Mutating a minibinder against an ArpU family transcriptional regulator

The target was an ArpU family transcriptional regulator: MVNLGLFPEIDEVETRKAVSKFLTKDLERLLLMSGHDLLDLKSPQLSQAPGHSNGKNHAEASIIRGLNAEAMVKAVADTIAHCSENSQKVLLGLFIYQKSWYEVQKTLFCEHNKLGYTRQKALYDFADSFDYWQRVNRCEPIIDLHRYK

The starting design was a 75-residue minibinder: MKTKEEKIEELRKKLIELLQSAKRLYFAWQRVIEYREKGASEEELEIEEEEFDFTASRVIRAAEKVEEKLEELEQ

Co-folded model of the target and the binder:
Amino acid sequence: MVNLGLFPEIDEVETRKAVSKFLTKDLERLLLMSGHDLLDLKSPQLSQAPGHSNGKNHAEASIIRGLNAEAMVKAVADTIAHCSENSQKVLLGLFIYQKSWYEVQKTLFCEHNKLGYTRQKALYDFADSFDYWQRVNRCEPIIDLHRYK
Amino acid sequence: MKTKEEKIEELRKKLIELLQSAKRLYFAWQRVIEYREKGASEEELEIEEEEFDFTASRVIRAAEKVEEKLEELEQ
Repeated sequence: MVNLGLFPEIDEVETRKAVSKFLTKDLERLLLMSGHDLLDLKSPQLSQAPGHSNGKNHAEASIIRGLNAEAMVKAVADTIAHCSENSQKVLLGLFIYQKSWYEVQKTLFCEHNKLGYTRQKALYDFADSFDYWQRVNRCEPIIDLHRYK
Repeated sequence: MKTKEEKIEELRKKLIELLQSAKRLYFAWQRVIEYREKGASEEELEIEEEEFDFTASRVIRAAEKVEEKLEELEQ
């Protein structure tokens, strides 16, 4: 395929790495923030700010971060739910249920390298569709997981 | 509030998880070596290297959870 220089070329390997990191490290943090806003509950500003207008502004920012995290979690869920059946099983198994590679192979009834190829496709397709689901869920900011050459 | 005994049991479970993840990492590394030695294609080697990287990230996460449980015991 000829690249005319009009569109950035996607680095598939780095994109898969970015998606994998997002679904492991970043998602865990987003789940924590969206559920109970633990950072706000442990903040000294919350305990020290009765009737404080700056505390109100701080509390509003904390609520907004929690709502943005919840929107992002919903976008992740929507993206996974709209992947192919095999991609969905791989993403849920490896990243959400945190099963081993072998355990997910058993779920897919596939061999080791077939899981590898399916995972590669699942991660890349996640990046491709994640923009749309972030917009549907009104995420702010919109995160682009593609990496470019 | 968790008792000391409950915190110790949670730590034990996290240590077992760490040990299991370390064993998986060793086997994933052995597969990377095997594929390199047999001259596997770049695509095949990518798969094994990605599994190794995935498994390594799991070991790091398991170690972090052990550290968290150790910190809870020190409170």

All structures and outcomes here were predicted by computer, and none was tested at the bench.

1. The first round made R31K/E44L in the starting design. R31, on binder helix 1, had rested against target H112, while E44, on helix 2, had only grazed target Y117. The prediction was about level, so the starting design remained the current lead. K31 kept just a faint contact with H112, and L44 settled against target N113. Binder E48 also gained packing against H112 as binder I47 lost it against target Q120, so small gains and losses may have cancelled.

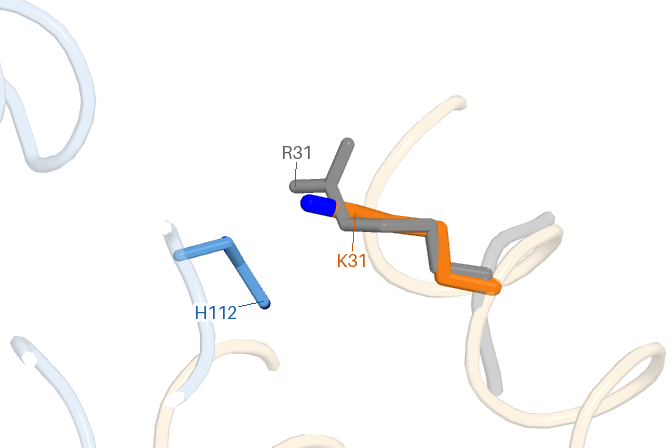
R31K beside target H112, with the old side chain in gray, the new one in orange and the target in blue. These views use one predicted model apiece and draw its polar contacts as dashes; the text counts only contacts that most of the models share.

2. Next came E44A/R61L, both on helix 2. Binder E44 had skimmed target Y117, and R61 had formed a salt bridge with target E28. The modelled interaction was essentially unchanged, and neither mutation was kept. A44 still skimmed Y117, while L61 only brushed target E28 and Q98. The lost bridge was apparently worth little, perhaps because binder K65 also paired with E28.

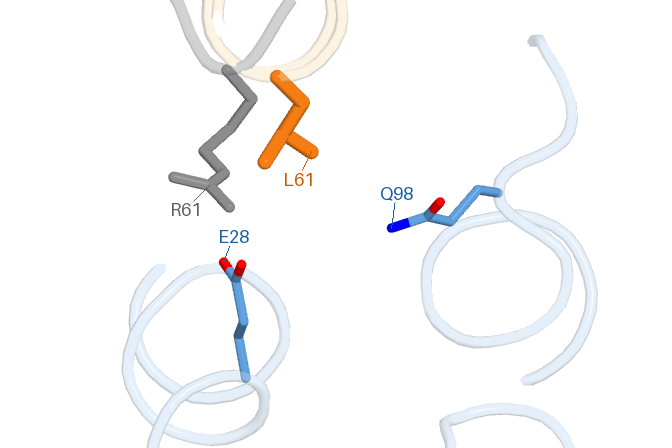
R61L with target E28 and Q98.

3. E51Y/S57L changed two more helix 2 positions. Binder E51 had lain against target W101 and H112, hydrogen bonding to the histidine, whereas S57 had no lasting contact. The modelled interaction got much stronger, and this design became the current lead. Y51 lay against the same target residues without the hydrogen bond, and L57 reached target T24. Nearby, target S100 traded its contact with binder R24 for contacts with binder F54 and R58. An aromatic ring probably suited the tryptophan and histidine better than a carboxylate, and leucine offered more nonpolar surface than serine, but the two contributions could not be separated.

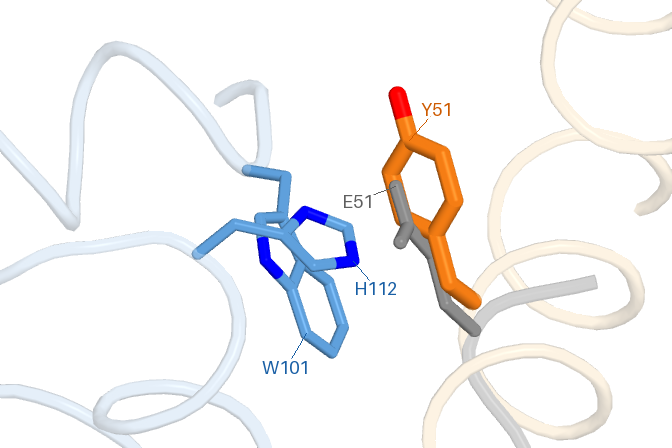
E51Y with target W101 and H112.

4. E46A/Y51M was built on that new lead. On helix 2, E46 had made a salt bridge to target R16, and Y51 had leaned on target W101 and H112. The variant came out far behind in the prediction and was dropped. A46 lost the bridge and scarcely reached target Q120, although M51 still met both rings. A flexible methionine may have been a poor substitute for a flat aromatic face, but the missing charge pair could also have contributed.

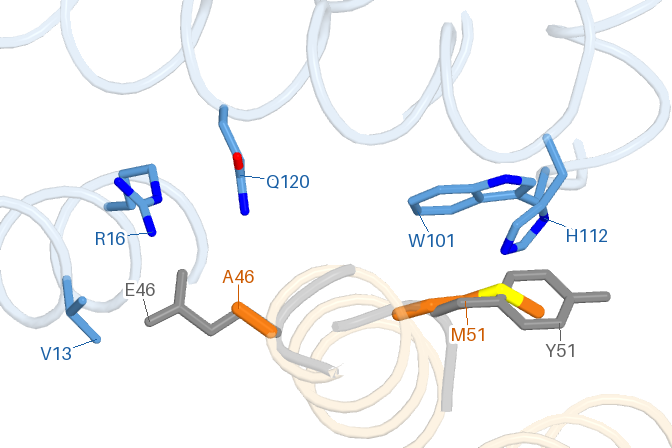
Y51M and E46A with target V13, R16, W101, H112 and Q120.

5. This round tried E43Q/R61M on helix 2. Binder E43 had lightly touched target Y117. In the current lead, R61 had bridged to target E28, hydrogen bonded to the backbone of target T24 and rested on target Q98. The prediction hardly moved, and the lead stood. Q43 sat more fully against Y117, while M61 only grazed T24 and Q98. For a second time, the arginine's polar contacts looked dispensable, though gains elsewhere might have masked a cost.

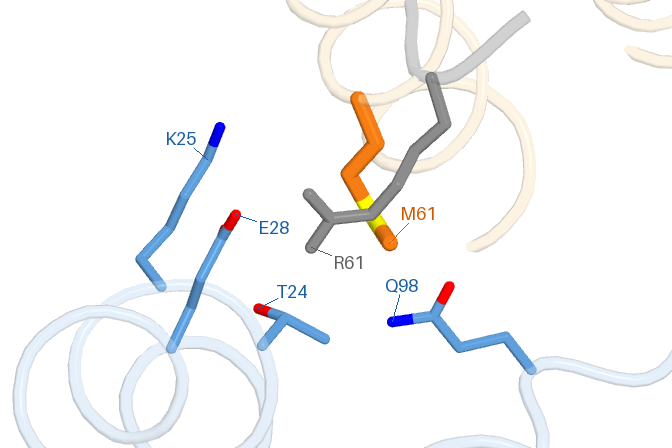
R61M with target T24, K25, E28 and Q98.

6. E46Q/Y51A returned to the binder glutamate paired with target R16 and the tyrosine lying against target W101 and H112. The modelled interaction got weaker, so the pair was discarded. Q46 made only glancing contacts with target V13, R16 and Q120, and A51 kept W101 but lost H112. Losing the ring, the charge or both could explain the decline. It was milder than in round 4 despite the smaller residue at 51, so side-chain size alone did not account for these results.

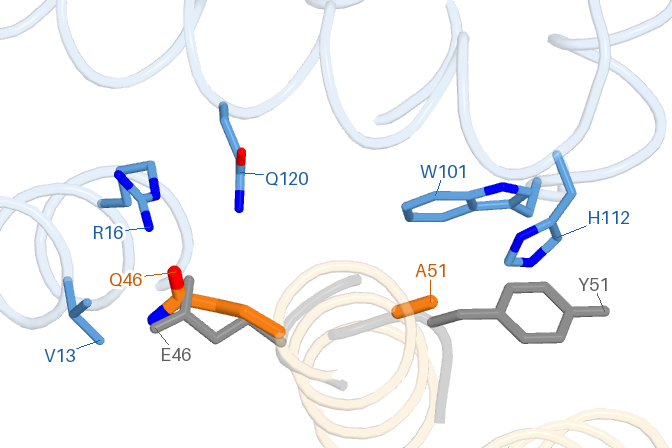
E46Q and Y51A with target V13, R16, W101, H112 and Q120.

7. I47L/F54Q altered two hydrophobic residues of helix 2. I47 had covered target G116, Y117 and Q120, and F54 had nestled against target L94, S100 and W101. This design came out behind in the prediction and was set aside. L47 exchanged Q120 for target N113. Q54 still met L94 and W101 and hydrogen bonded to target R119, but binder E50 lost its salt bridge to that arginine. A polar amide probably served this largely nonpolar patch less well than a phenyl ring, though L47 may have shared the blame.

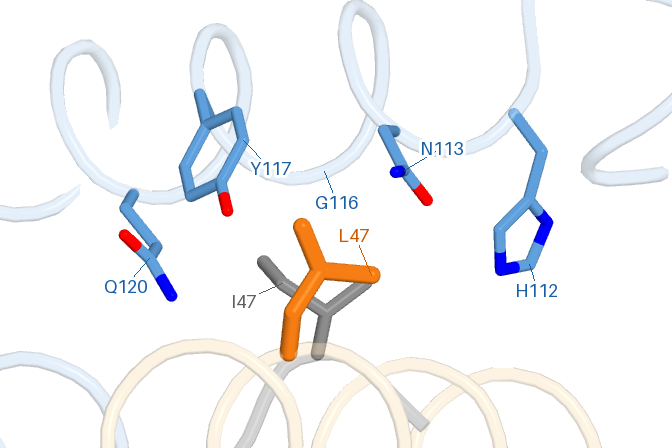
I47L with target H112, N113, G116, Y117 and Q120.

8. I60E/R61V changed neighbours farther along helix 2. Binder I60 had no persistent target partner, while R61 had engaged target E28, Q98 and the T24 backbone. The design came out ahead in the prediction and became the current lead, carrying Y51 and L57 with it. E60 lay against target K25 and formed a salt bridge with it, whereas V61 only brushed target T24, K25 and E28. Since earlier pairs that replaced R61 had been neutral, the new charge pair was a plausible cause, although a role for valine was not excluded.

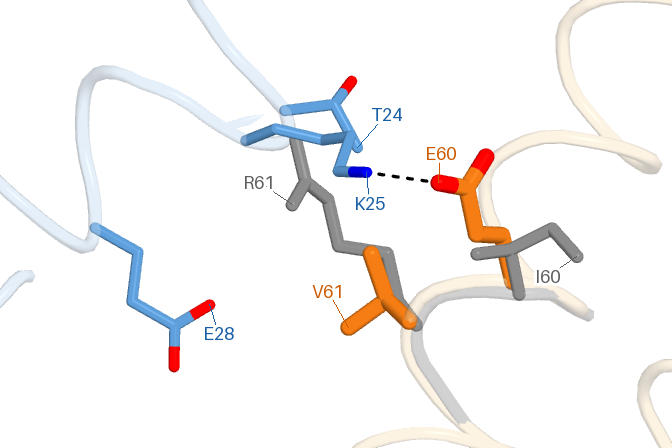
R61V and I60E with target T24, K25 and E28, the old binder overlaid on the new pose.

9. R31L/E50W involved both helices. On helix 1, R31 had rested on target H112 and hydrogen bonded to it. On helix 2, E50 had bridged to target R16 and both touched and hydrogen bonded to target Q120. The variant fell far behind in the prediction and was not kept. The binder could not be placed reliably, leaving no new contacts to interpret. A bulky indole may not have fitted the polar site of E50, and leucine could not have replaced the hydrogen bond from R31.

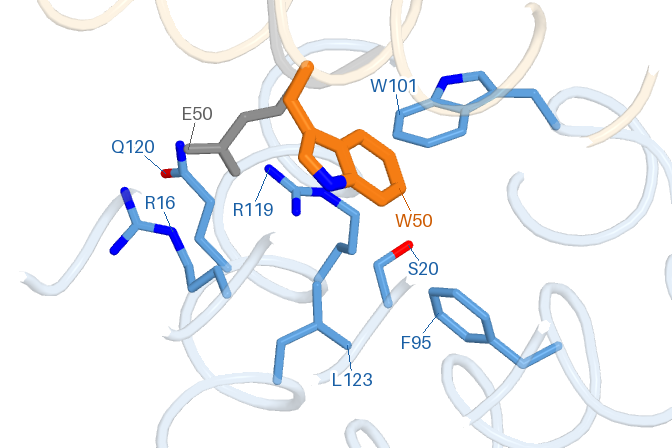
E50W with target R16, S20, F95, W101, R119, Q120 and L123.

10. In K23D/E43G, the helix 1 lysine had made no regular contact with the target, and the helix 2 glutamate had just reached target Y117. The modelled interaction stayed about as strong, leaving the current lead in place. D23 likewise found no partner, and G43 remained at the fringe of Y117. Both positions were probably too peripheral for even a charge reversal or a glycine, usually unfavorable in a helix, to register.

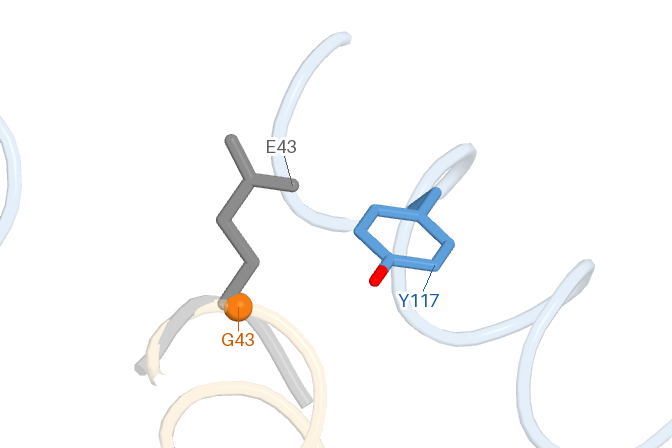
E43G beside target Y117.

11. E50A/F54E changed residues one turn apart on helix 2. Binder E50 had made its polar links to target R16 and Q120, and F54 had sat among target L94, W101 and R119. The modelled interaction got much weaker, and the mutations were rejected. A50 hardly reached W101 and R119, while E54 held on to W101 alone. The likely cost was twofold, with a well-paired charge removed and another placed on a largely nonpolar surface, though the shares were unknown.

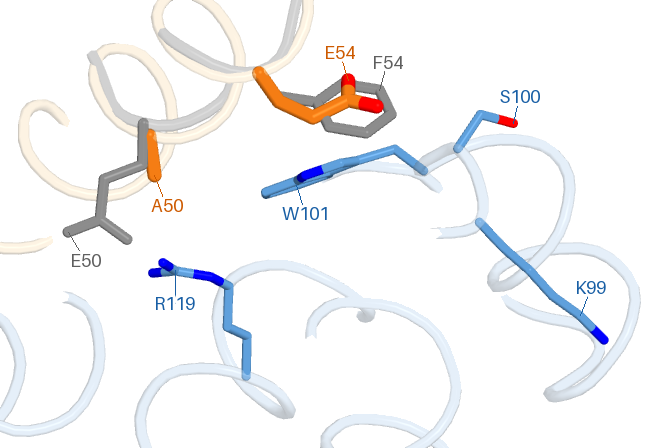
F54E and E50A with target K99, S100, W101 and R119, the old binder overlaid on the new pose.

12. E46R/I47V followed on the same helix. Binder E46 had paired with target R16 and hydrogen bonded to target Q120, and I47 had lain across target G116, Y117 and Q120. The result was a near tie in the prediction, so the current lead was retained. R46 rested on target V13, with its positive charge close to that of R16, and V47 kept G116 and Y117. The bridge from position 46 thus seemed optional, perhaps because binder E50 still paired with R16. That shifted suspicion for rounds 4 and 6 toward the loss of Y51.

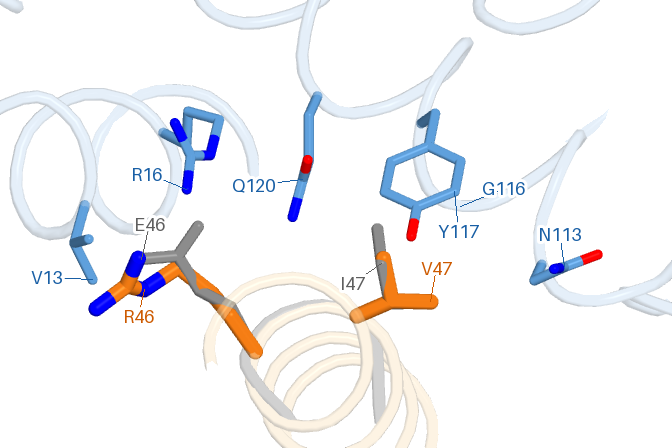
I47V and E46R with target V13, R16, N113, G116, Y117 and Q120.

13. The next helix 2 pair was E48R/L57I. Binder E48 had hydrogen bonded to target H112, and L57 had fitted against target K21 and T24. In the prediction this variant landed far behind, and it was abandoned. The binder shifted on the target. R48 hydrogen bonded to target H112 and N113, but binder R31 lost its hold on H112, I57 kept only T24, and binder F54 parted from target R119. The new arginine may have displaced R31, or the beta-branched isoleucine may have fitted less well than leucine. Added hydrogen bonding did not guarantee a better design.

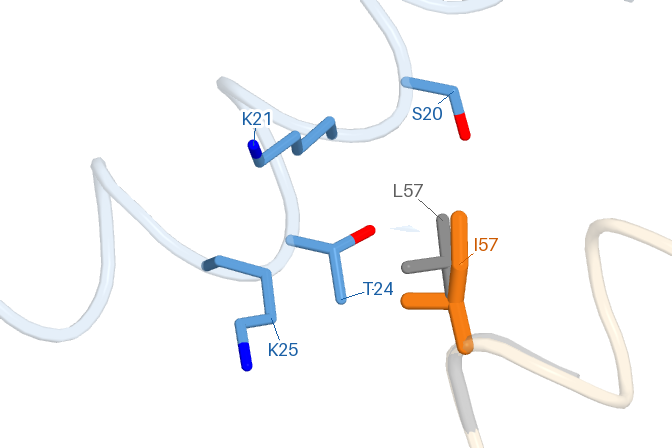
L57I with target S20, K21, T24 and K25.

14. Y51F/E64N removed the hydroxyl from the binder ring lying against target W101 and H112, along with a helix 2 charge that had bridged to target K25. The modelled interaction held roughly steady, and the lead did not change. F51 kept both ring contacts, while N64 had no stable partner. This suggested that the ring at 51 mattered more than its hydroxyl, and that binder E60 was enough to satisfy K25.

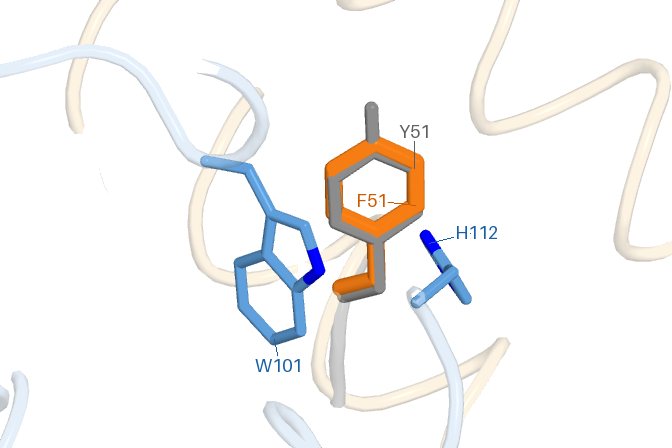
Y51F with target W101 and H112.

15. E46R/F54I revisited two helix 2 sites, where E46 had linked to target R16 and Q120 and F54 had contacted target L94, W101 and R119. The modelled interaction got far weaker, so the current lead stayed. R46 again lay on target V13 near R16, and I54 met target F95, W101 and R119 but not L94. Because E46R had been tolerated in round 12, albeit alongside I47V, F54I was the likelier cause. Hydrophobicity alone was apparently no replacement for the shape and reach of phenylalanine.

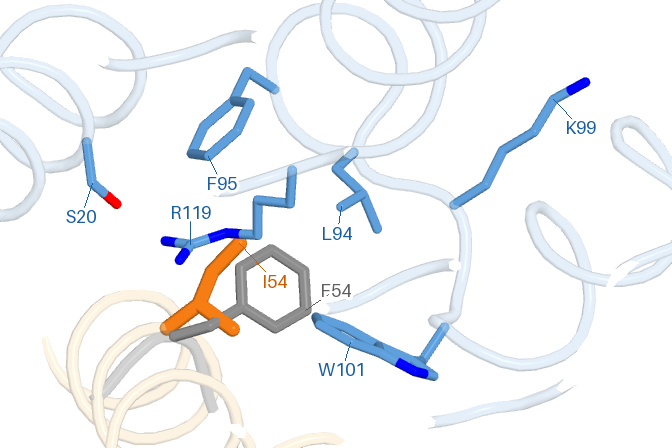
F54I with target S20, L94, F95, K99, W101 and R119.

16. R58K/E60I also lay on helix 2. Binder R58 had hydrogen bonded to the backbone of target L94 and K99 while resting on target Q98, and E60 had paired with target K25. The design came out behind in the prediction and was not carried forward. K58 kept only the bond to L94, and I60 merely grazed K25. Lysine probably could not span the backbone sites reached by arginine's broad guanidinium group, though the lost salt bridge was an equally reasonable explanation.

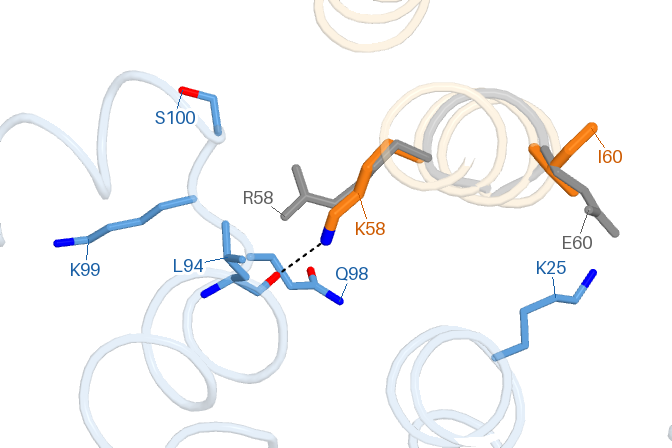
R58K and E60I with target K25, L94, Q98, K99 and S100.

17. R58S/E60N put neutral polar residues at the same binder positions, replacing the arginine that had engaged target L94, Q98 and K99 and the glutamate bridged to target K25. Here too the modelled interaction got weaker, and the lead was kept. S58 made no sustained contact, N60 scarcely met K25, and binder K65 lost its bridge to target E28. Polarity without the original reach or charge seemed insufficient, but the two positions had again changed together.

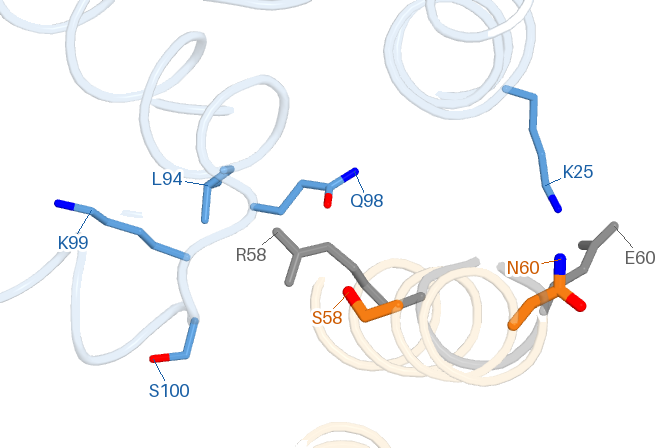
R58S and E60N with target K25, L94, Q98, K99 and S100.

The best design overall was the lead from round 8, carrying E51Y/S57L/I60E/R61V. It came out far ahead of the start in the prediction, with a confidently modelled interface.

Its sequence was: MKTKEEKIEELRKKLIELLQSAKRLYFAWQRVIEYREKGASEEELEIEEEYFDFTALRVEVAAEKVEEKLEELEQ

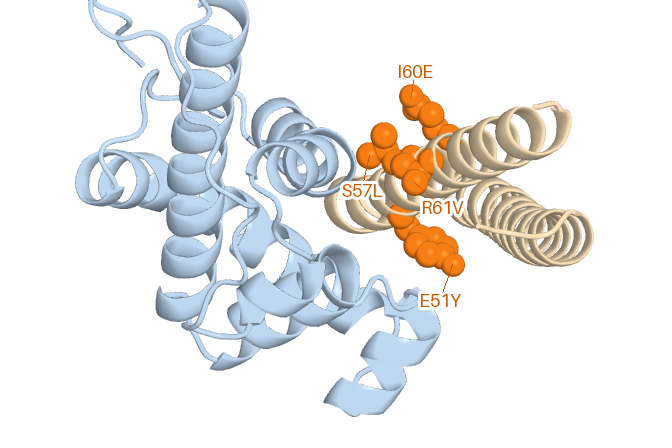
The final complex, with the target in pale blue, the binder in pale orange and the side chains that differ from the start as orange spheres.

Against this target, the predictions favored an interface carried by binder helix 2, with an aromatic centre. That meant tyrosine or phenylalanine at 51 against target W101 and H112, and phenylalanine at 54 against target L94, W101 and R119. Leucine at 57 extended the packing to target K21 and T24. Around that centre, the favored designs had glutamate at 50 for target R16 and Q120, arginine at 58 for the backbone of target L94 and K99, and glutamate at 60 for target K25, while binder R31 and E48 both hydrogen bonded to H112. Since mutations came in pairs, these individual preferences remained inferences.

The predictions were more forgiving of the substitutions tried at binder positions 23, 43, 44, 61 and 64, and they tolerated R31K and E46R/I47V in otherwise level rounds, so not every salt bridge needed preserving. They disfavored designs that gave up the ring at 51 or 54, put alanine or tryptophan at 50, replaced both R58 and E60, or combined arginine at 48 with isoleucine at 57.